Engineer: The target is an HTH gntR-type domain-containing protein from Actinomycetes.

Target sequence: MKVVISTSARVPIYEQIKTQVRSAILSGDEPTGSTLPSLRQLAADLRVSVITVTRAYNDLVAEGLIRNEHGRGFVVREVDPAVASGGLAQRIDAALTELLVSARHARLDIDDLHRRLDEAWRNDD

Starting minibinder: SEDIYDKIEKLFEKAMEEAKNSKDPEKVFKEFFKKIEKMVKDSPDKEEFKQLMEFLYEIFLEEINQ

Folding the sequences together gives this model.
Amino acid sequence: MKVVISTSARVPIYEQIKTQVRSAILSGDEPTGSTLPSLRQLAADLRVSVITVTRAYNDLVAEGLIRNEHGRGFVVREVDPAVASGGLAQRIDAALTELLVSARHARLDIDDLHRRLDEAWRNDD
Amino acid sequence: SEDIYDKIEKLFEKAMEEAKNSKDPEKVFKEFFKKIEKMVKDSPDKEEFKQLMEFLYEIFLEEINQ
């Protein structure tokens, strides 16, 4: 699992962690039953406080996405299909927003975007 | 204003530092835990904070046993 922290973003670090871990779970990059990095390991990897990682993981426990399993650590739970669908839709909308920002800077028109999307879709394995 | 997780972080860092120099590190952590319980006494998120305290106790044990 890869998490990237920006200290210059206006989003709190714990929220950045939470959003990226949630996305990994909902996309299947972290499958049901897999074990997340420990609080200490992730805090060391990201160079953030243990409390910051704990805050993010606790929110994910409260959302029903992971559980703390004694002797095993934090384990990814089976995701409610309704929750999974909503999370992916939100990810798609966020990606579209970022795409539109870049497209405007590159001065691409809507027809260019359609062509690029069609090509990307055809080439996706 | 400072939120509850920021306050917990400051208290935990202080407790860890005190525990490193204490003859009774478990007592230091117990006093820290009491402070957190008092802070979240009437919070609707008490169960969330119980889980947080369990995580922090595991970290405390790892750090003291190094």
């Amino acid at each position: 699992m890869k998490v990237v922290i920006s200290t210059s973003a206006r989003v709190p670090i714990y929220e950045q962690i939470k959003t990226q871990v949630r996305s990994a779970i909902l996309s299947g990059d972290e499958p049901t039953g897999s074990t997340l990095p420990s609080l200490r390991q992730l805090a060391a990897d990201l160079r953030v406080s243990v409390i910051t990682v704990t805050r993010a993981y606790n929110d994910l426990v409260a959302e029903g996405l992971i559980r703390n399993e004694h002797g095993r650590g934090f384990v990814v739970r089976e995701v409610d299909p309704a929750v999974a669908s909503g999370g992916l839709a939100q990810r798609i909308d966020a990606a579209l927003t970022e795409l539109l920002v870049s497209a405007r800077h590159a001065r691409l028109d809507i027809d260019d975007l359609h062509r690029r999307l069609d090509e990307a879709w055809r080439n996706d394995d | 204003s400072e939120d509850i997780y920021d306050k917990i972080e400051k208290l935990f860092e202080k407790a860890m530092e005190e525990a490193k120099n204490s003859k009774d590190p478990e007592k230091v952590f117990k006093e820290f835990f009491k402070k957190i319980e008092k802070m979240v006494k009437d919070s609707p998120d008490k169960e969330e904070f119980k889980q947080l305290m369990e995580f922090l106790y595991e970290i405390f044990l790892e750090e003291i046993n190094q």

Analyst: Every structure and binding effect here is inferred by computation, not observed.

Engineer: Would you expect E9L+Q51M+L56I to destabilise the binder–target complex?

Analyst: Yes, the complex is likely destabilised. The changes put leucine in the binder's first helix and methionine and isoleucine in its third. Neither design has a reliably predicted placement on the target, so contacts cannot explain the loss. The starting design remains the baseline.

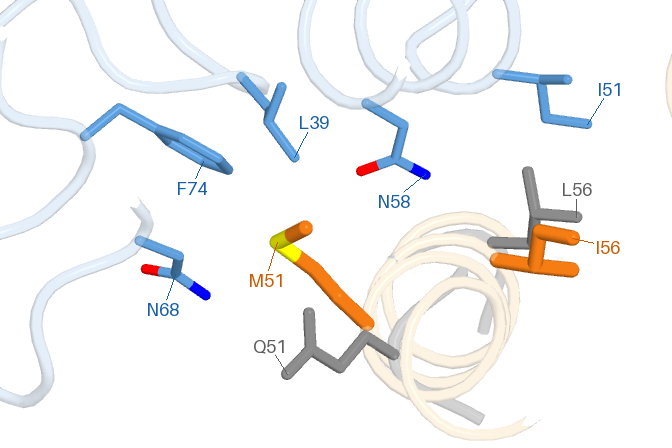
Q51M and L56I near target Leu39, Ile51, Asn58, Asn68 and Phe74, with the old binder overlaid on the new pose, old side chains gray, new ones orange and target residues blue. Only one of the repeated predictions is pictured each time, with dashes for its possible hydrogen bonds; the text follows the consensus of the predictions, so the two can differ.

Engineer: What happens to predicted binding with L52F, in the third helix?

Analyst: It goes up sharply, and the binder now has a well-defined position. Its Phe52 rests against target Ile51, Thr54, Arg55 and Asn58, with a backbone hydrogen bond to Asn58. The broad ring probably covers this stretch of target helix better than leucine can, anchoring the complex. L52F enters the baseline.

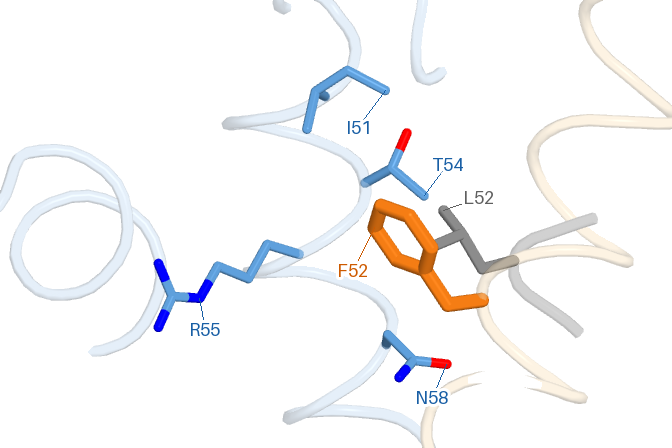
L52F with target Ile51, Thr54, Arg55 and Asn58.

Engineer: Is the F55L variant expected to bind the target worse?

Analyst: Yes, worse. In the binder's third helix, Phe55 reaches target Thr54, Asn58, Val61, Asn68 and Phe74, while the smaller leucine lets go of Val61 and Asn68. Binder Phe12 also loses target Val50, and binder Gln51 loses target Val61. A new salt bridge from binder Glu62 to target Arg40 apparently cannot offset the looser packing. Phe55 stays for this baseline.

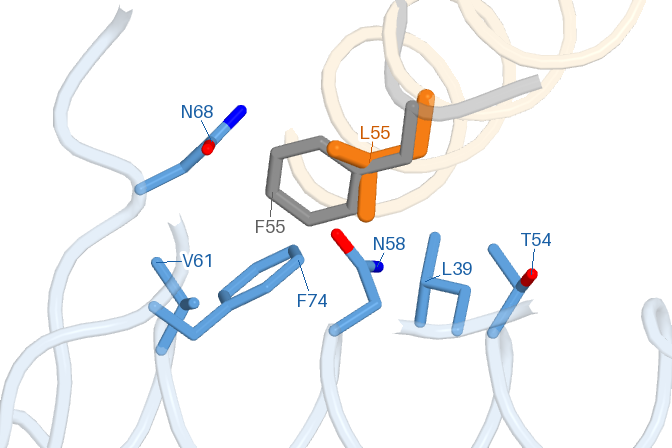
F55L with target Leu39, Thr54, Asn58, Val61, Asn68 and Phe74.

Engineer: Would Q51K, in the same helix, be a step backward?

Analyst: Yes, predicted binding worsens. Binder Gln51 hydrogen-bonds to both the side chain and backbone of target Asn58 and touches target Val61. Lysine merely lies against Asn58, and neighbouring binder Phe52 loses its hold on that residue too. Glutamine's amide can both donate and accept hydrogen bonds, whereas lysine only donates, which may explain the difference. Gln51 stays.

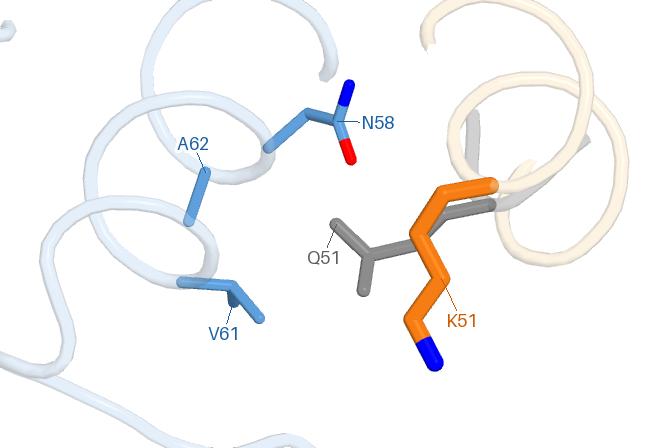
Q51K with target Asn58, Val61 and Ala62.

Engineer: Label D3E as a predicted gain, loss or neutral change.

Analyst: Neutral. Asp3, early in the binder's first helix, forms a salt bridge with target Arg55. Glu3 makes no lasting contact, but binder Glu2 takes over the bridge. Either position seems able to supply the negative charge. The baseline keeps Asp3.

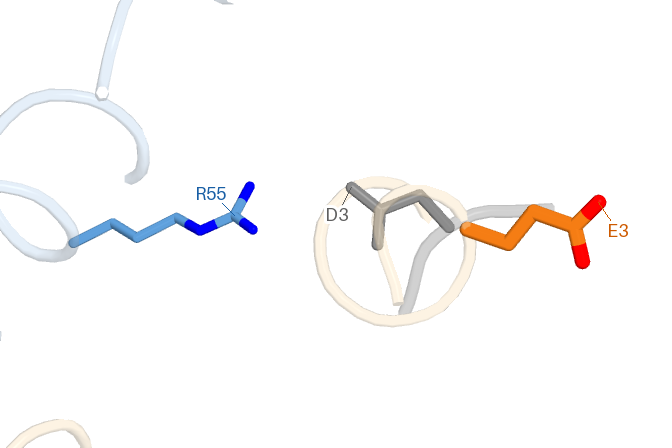
D3E with target Arg55.

Engineer: Does I59F gain or lose affinity compared with the baseline?

Analyst: It gains predicted affinity. Both side chains, in the binder's third helix, meet target Leu39, Arg40 and Val50, so the ring may simply fill that largely nonpolar site better. Elsewhere, binder Ile8 picks up target Ile51, while binder Phe55 and Leu56 slip off target Thr54 and binder Phe52 stops packing against target Asn58. I59F is carried forward.

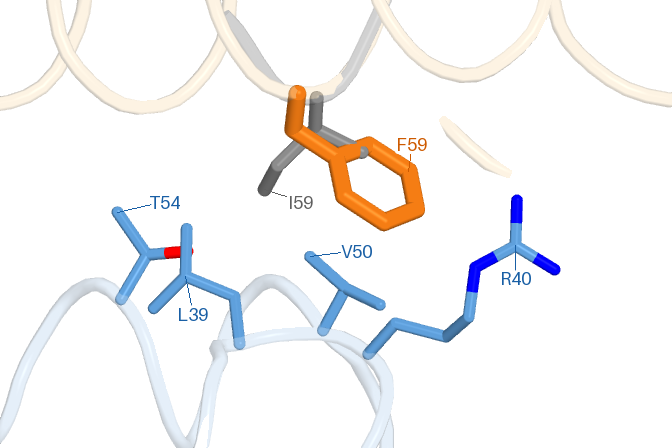
I59F with target Leu39, Arg40, Val50 and Thr54.

Engineer: Would you expect F12L+F55L+E58D to destabilise the complex?

Analyst: Yes, it is likely less stable. Binder Phe12, in the first helix, spans target Val50 and Ile51, but leucine reaches only Ile51. Binder Leu55 trades target Val61 for Thr54, and binder Asp58 keeps glutamate's hydrogen bonds to target Asn68 and His70 while also leaning on His70. This round alone cannot assign blame, and the baseline stands.

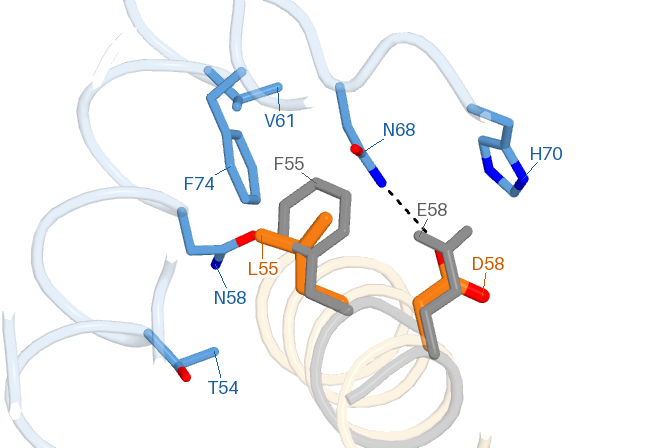
F55L and E58D with target Thr54, Asn58, Val61, Asn68, His70 and Phe74.

Engineer: What happens to binding with F55L alone, now that the binder has Phe59?

Analyst: It likely stays put. Leucine again exchanges target Val61 for Thr54, while holding target Asn58, Asn68 and Phe74. Unlike in the earlier baseline, it retains Asn68 and no contacts vanish elsewhere. The cost of shrinking this side chain seems to depend on its surroundings. The baseline is unchanged.

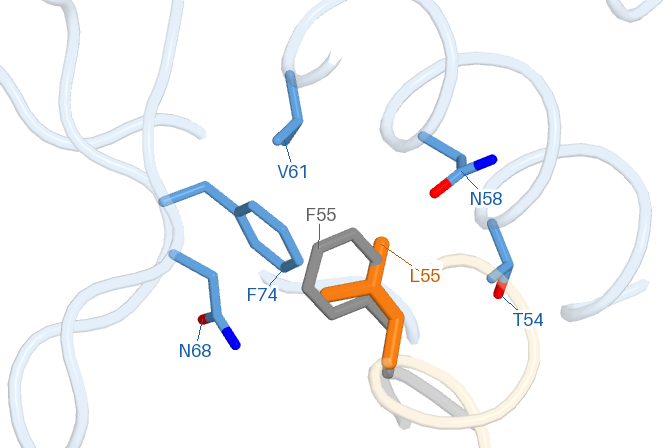
F55L with target Thr54, Asn58, Val61, Asn68 and Phe74.

Engineer: Is E58D by itself predicted to bind worse?

Analyst: No, about equally. Glu58, in the binder's third helix, hydrogen-bonds to target Asn68 and His70. The shorter aspartate keeps only the Asn68 bond, suggesting that the link to the His70 loop adds little. The change is not adopted.

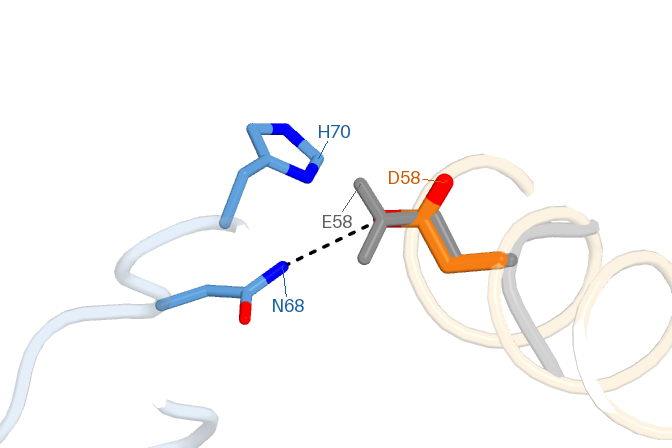
E58D with target Asn68 and His70.

Engineer: Would K34D be a step backward?

Analyst: No, the prediction is more like standing still. Position 34 lies in the binder's second helix, and neither residue steadily engages the target, which is probably why reversing the charge is tolerated. Binder Leu56 regains target Thr54 without evident benefit. Lys34 stays.

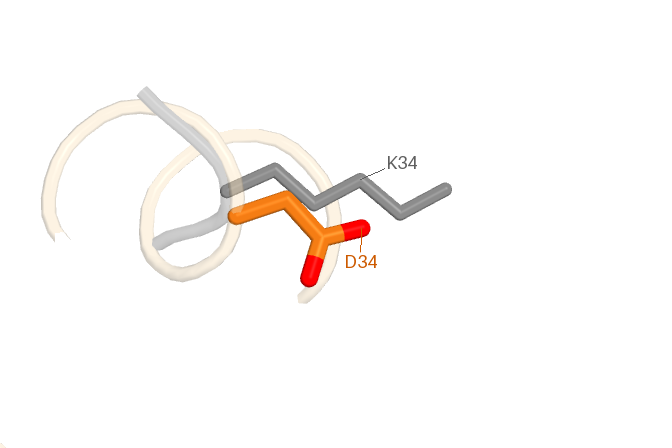
K34D, with no target residue close enough to draw.

Engineer: How would you label S43N+F55L+E58D: gain, loss or neutral?

Analyst: Neutral, as modelled. Position 43 is in a binder loop and has no persistent target contact before or after. Binder Leu55 swaps target Val61 for Thr54, and binder Asp58 bonds to target Asn68 but not His70, just as each does alone. The baseline holds.

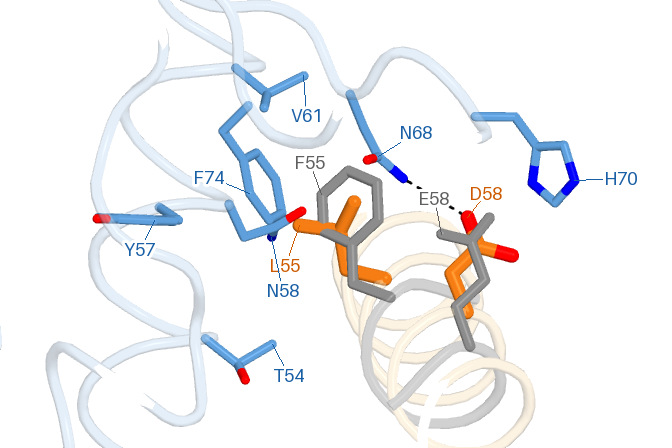
F55L and E58D with target Thr54, Tyr57, Asn58, Val61, Asn68, His70 and Phe74.

Engineer: Does F12L on its own gain or lose affinity?

Analyst: It loses predicted affinity. Binder Leu12 keeps target Ile51 but gives up Val50, so phenylalanine's reach across this hydrophobic pair appears to matter. That also makes F12L the likeliest cause of the loss with F12L+F55L+E58D. Phe12 stays.

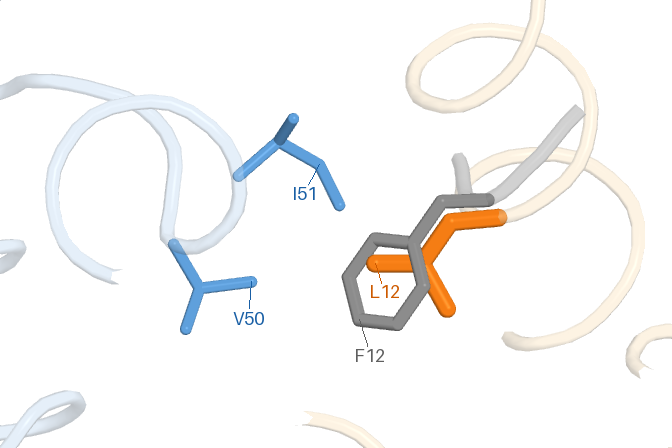
F12L with target Val50 and Ile51.

Engineer: Would you expect L56Y to destabilise the complex?

Analyst: Yes, it is likely destabilised severely. Leu56, in the binder's third helix, sits against target Ile51. With tyrosine, the binder no longer has a dependable predicted position at all. The larger ring and its hydroxyl may not fit this nonpolar spot, though there are no new contacts to confirm that. Leu56 stays.

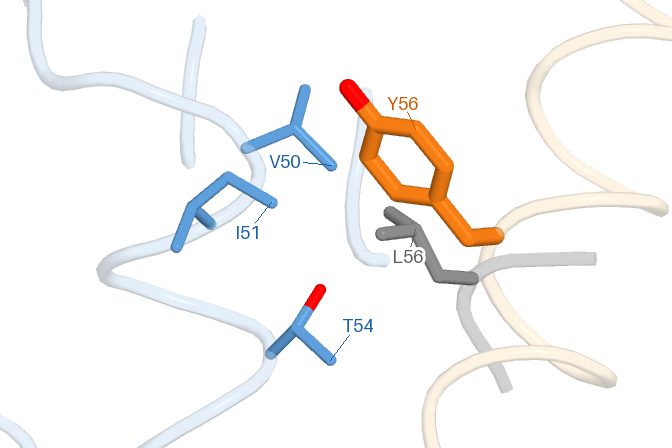
L56Y with target Val50, Ile51 and Thr54.

Engineer: What happens to binding in the E2D+F55L+E58D variant?

Analyst: It likely goes up. Binder Glu2 only grazes target Pro12, Tyr14 and Arg55, whereas Asp2 forms a salt bridge with Arg55. Binder Leu55 makes its familiar swap of target Val61 for Thr54, and binder Asp58 bonds to target Asn68 and His70. F55L and E58D were neutral alongside S43N, which points toward Asp2, but E2D is not tested alone, so the gain belongs to the combination. All three changes enter the baseline.

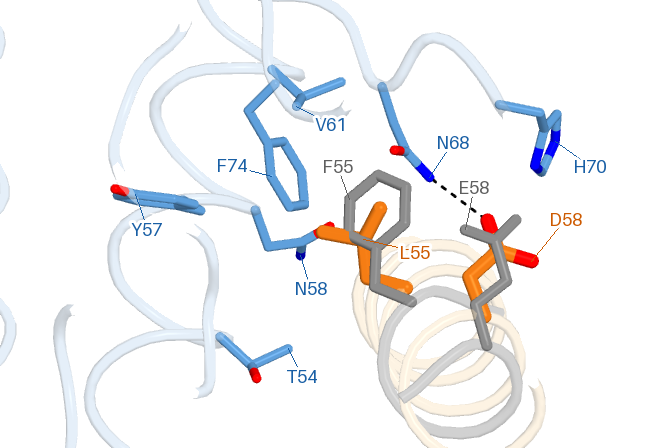
F55L and E58D with target Thr54, Tyr57, Asn58, Val61, Asn68, His70 and Phe74.

Engineer: Is E9P expected to bind the target worse?

Analyst: Yes, worse. Binder Glu9 hydrogen-bonds to target Ser49 and lies against both Ser49 and Ile51. Proline keeps only the Ile51 contact and, lacking a backbone NH, may also distort the binder's first helix. The salt bridge to target Arg55 moves from binder Asp2 to Asp3. Glu9 stays.

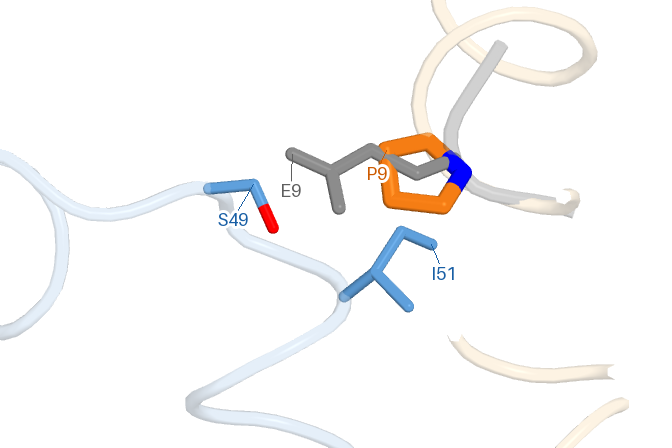
E9P with target Ser49 and Ile51.

Engineer: Would E48V+L55A+E63K, all in the third helix, be a step backward?

Analyst: Yes, predicted binding worsens greatly, and the binder shifts on the target. Binder Glu48 has a backbone hydrogen bond with target Asn58 but sits near the like-charged Asp59. Valine removes both features and rests on target Asn58 and Val61. Binder Ala55 abandons leucine's partners, target Thr54, Asn58, Asn68 and Phe74, for Leu39. Binder Lys63 loses glutamate's faint contact with target Arg40.

Binder Glu9 and Phe12 also come off target Ser49 and Val50, respectively, and the bridge to target Arg55 passes to binder Asp3. Lost bulk at binder position 55 is a plausible cause, but no change is isolated. None is kept.

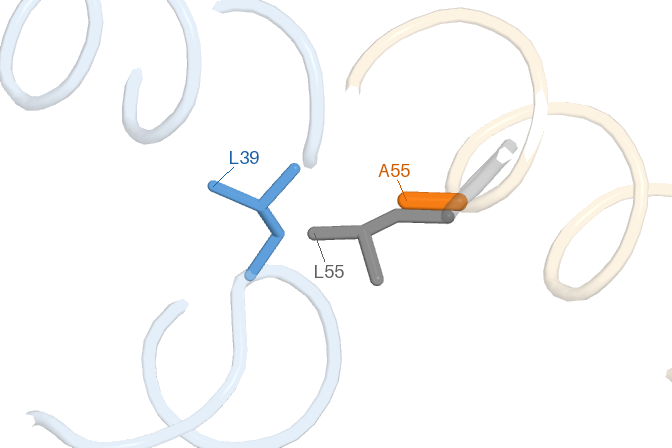
L55A with target Leu39, the old binder overlaid on the new pose.

Engineer: Which design is best overall?

Analyst: The one carrying E2D+L52F+F55L+E58D+I59F. It is predicted to bind far better than the start, with a confidently modelled interface.

Final sequence: SDDIYDKIEKLFEKAMEEAKNSKDPEKVFKEFFKKIEKMVKDSPDKEEFKQFMELLYDFFLEEINQ

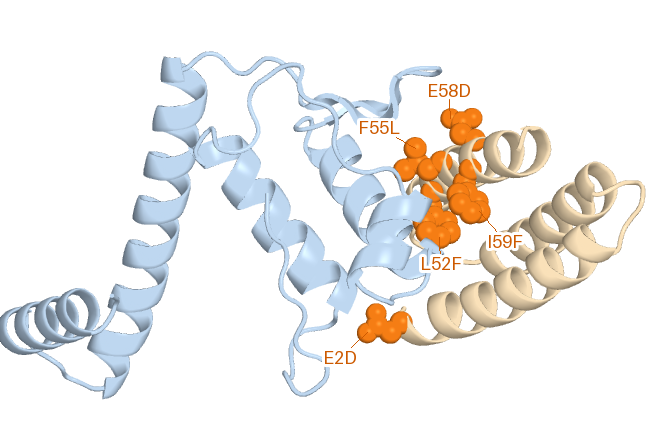
The whole final complex, with the target pale blue, the binder pale orange and side chains that differ from the start as orange spheres.

Engineer: What does this target want from a binder?

Analyst: The predictions favor a hydrophobic face built from the binder's first and third helices. They favor phenylalanine at binder position 52 against target Ile51, Thr54 and Arg55, at 59 against target Leu39, Arg40 and Val50, and at 12 across target Val50 and Ile51. Binder Ile8 and Leu56 add packing on target Ile51, and binder Tyr5 on target Arg55. With Phe59 present, binder position 55 takes leucine or phenylalanine against target Phe74.

Around that face, they favor polar partners: binder Gln51 for target Asn58, binder Glu9 for target Ser49, either acid at binder position 58 for target Asn68, and an acid near the binder's N-terminus for target Arg55.

In the binder, they argue against leucine at 12, lysine at 51, proline at 9, tyrosine at 56 and, less certainly, alanine at 55. Aromatic bulk appears to help only where the target has room for it.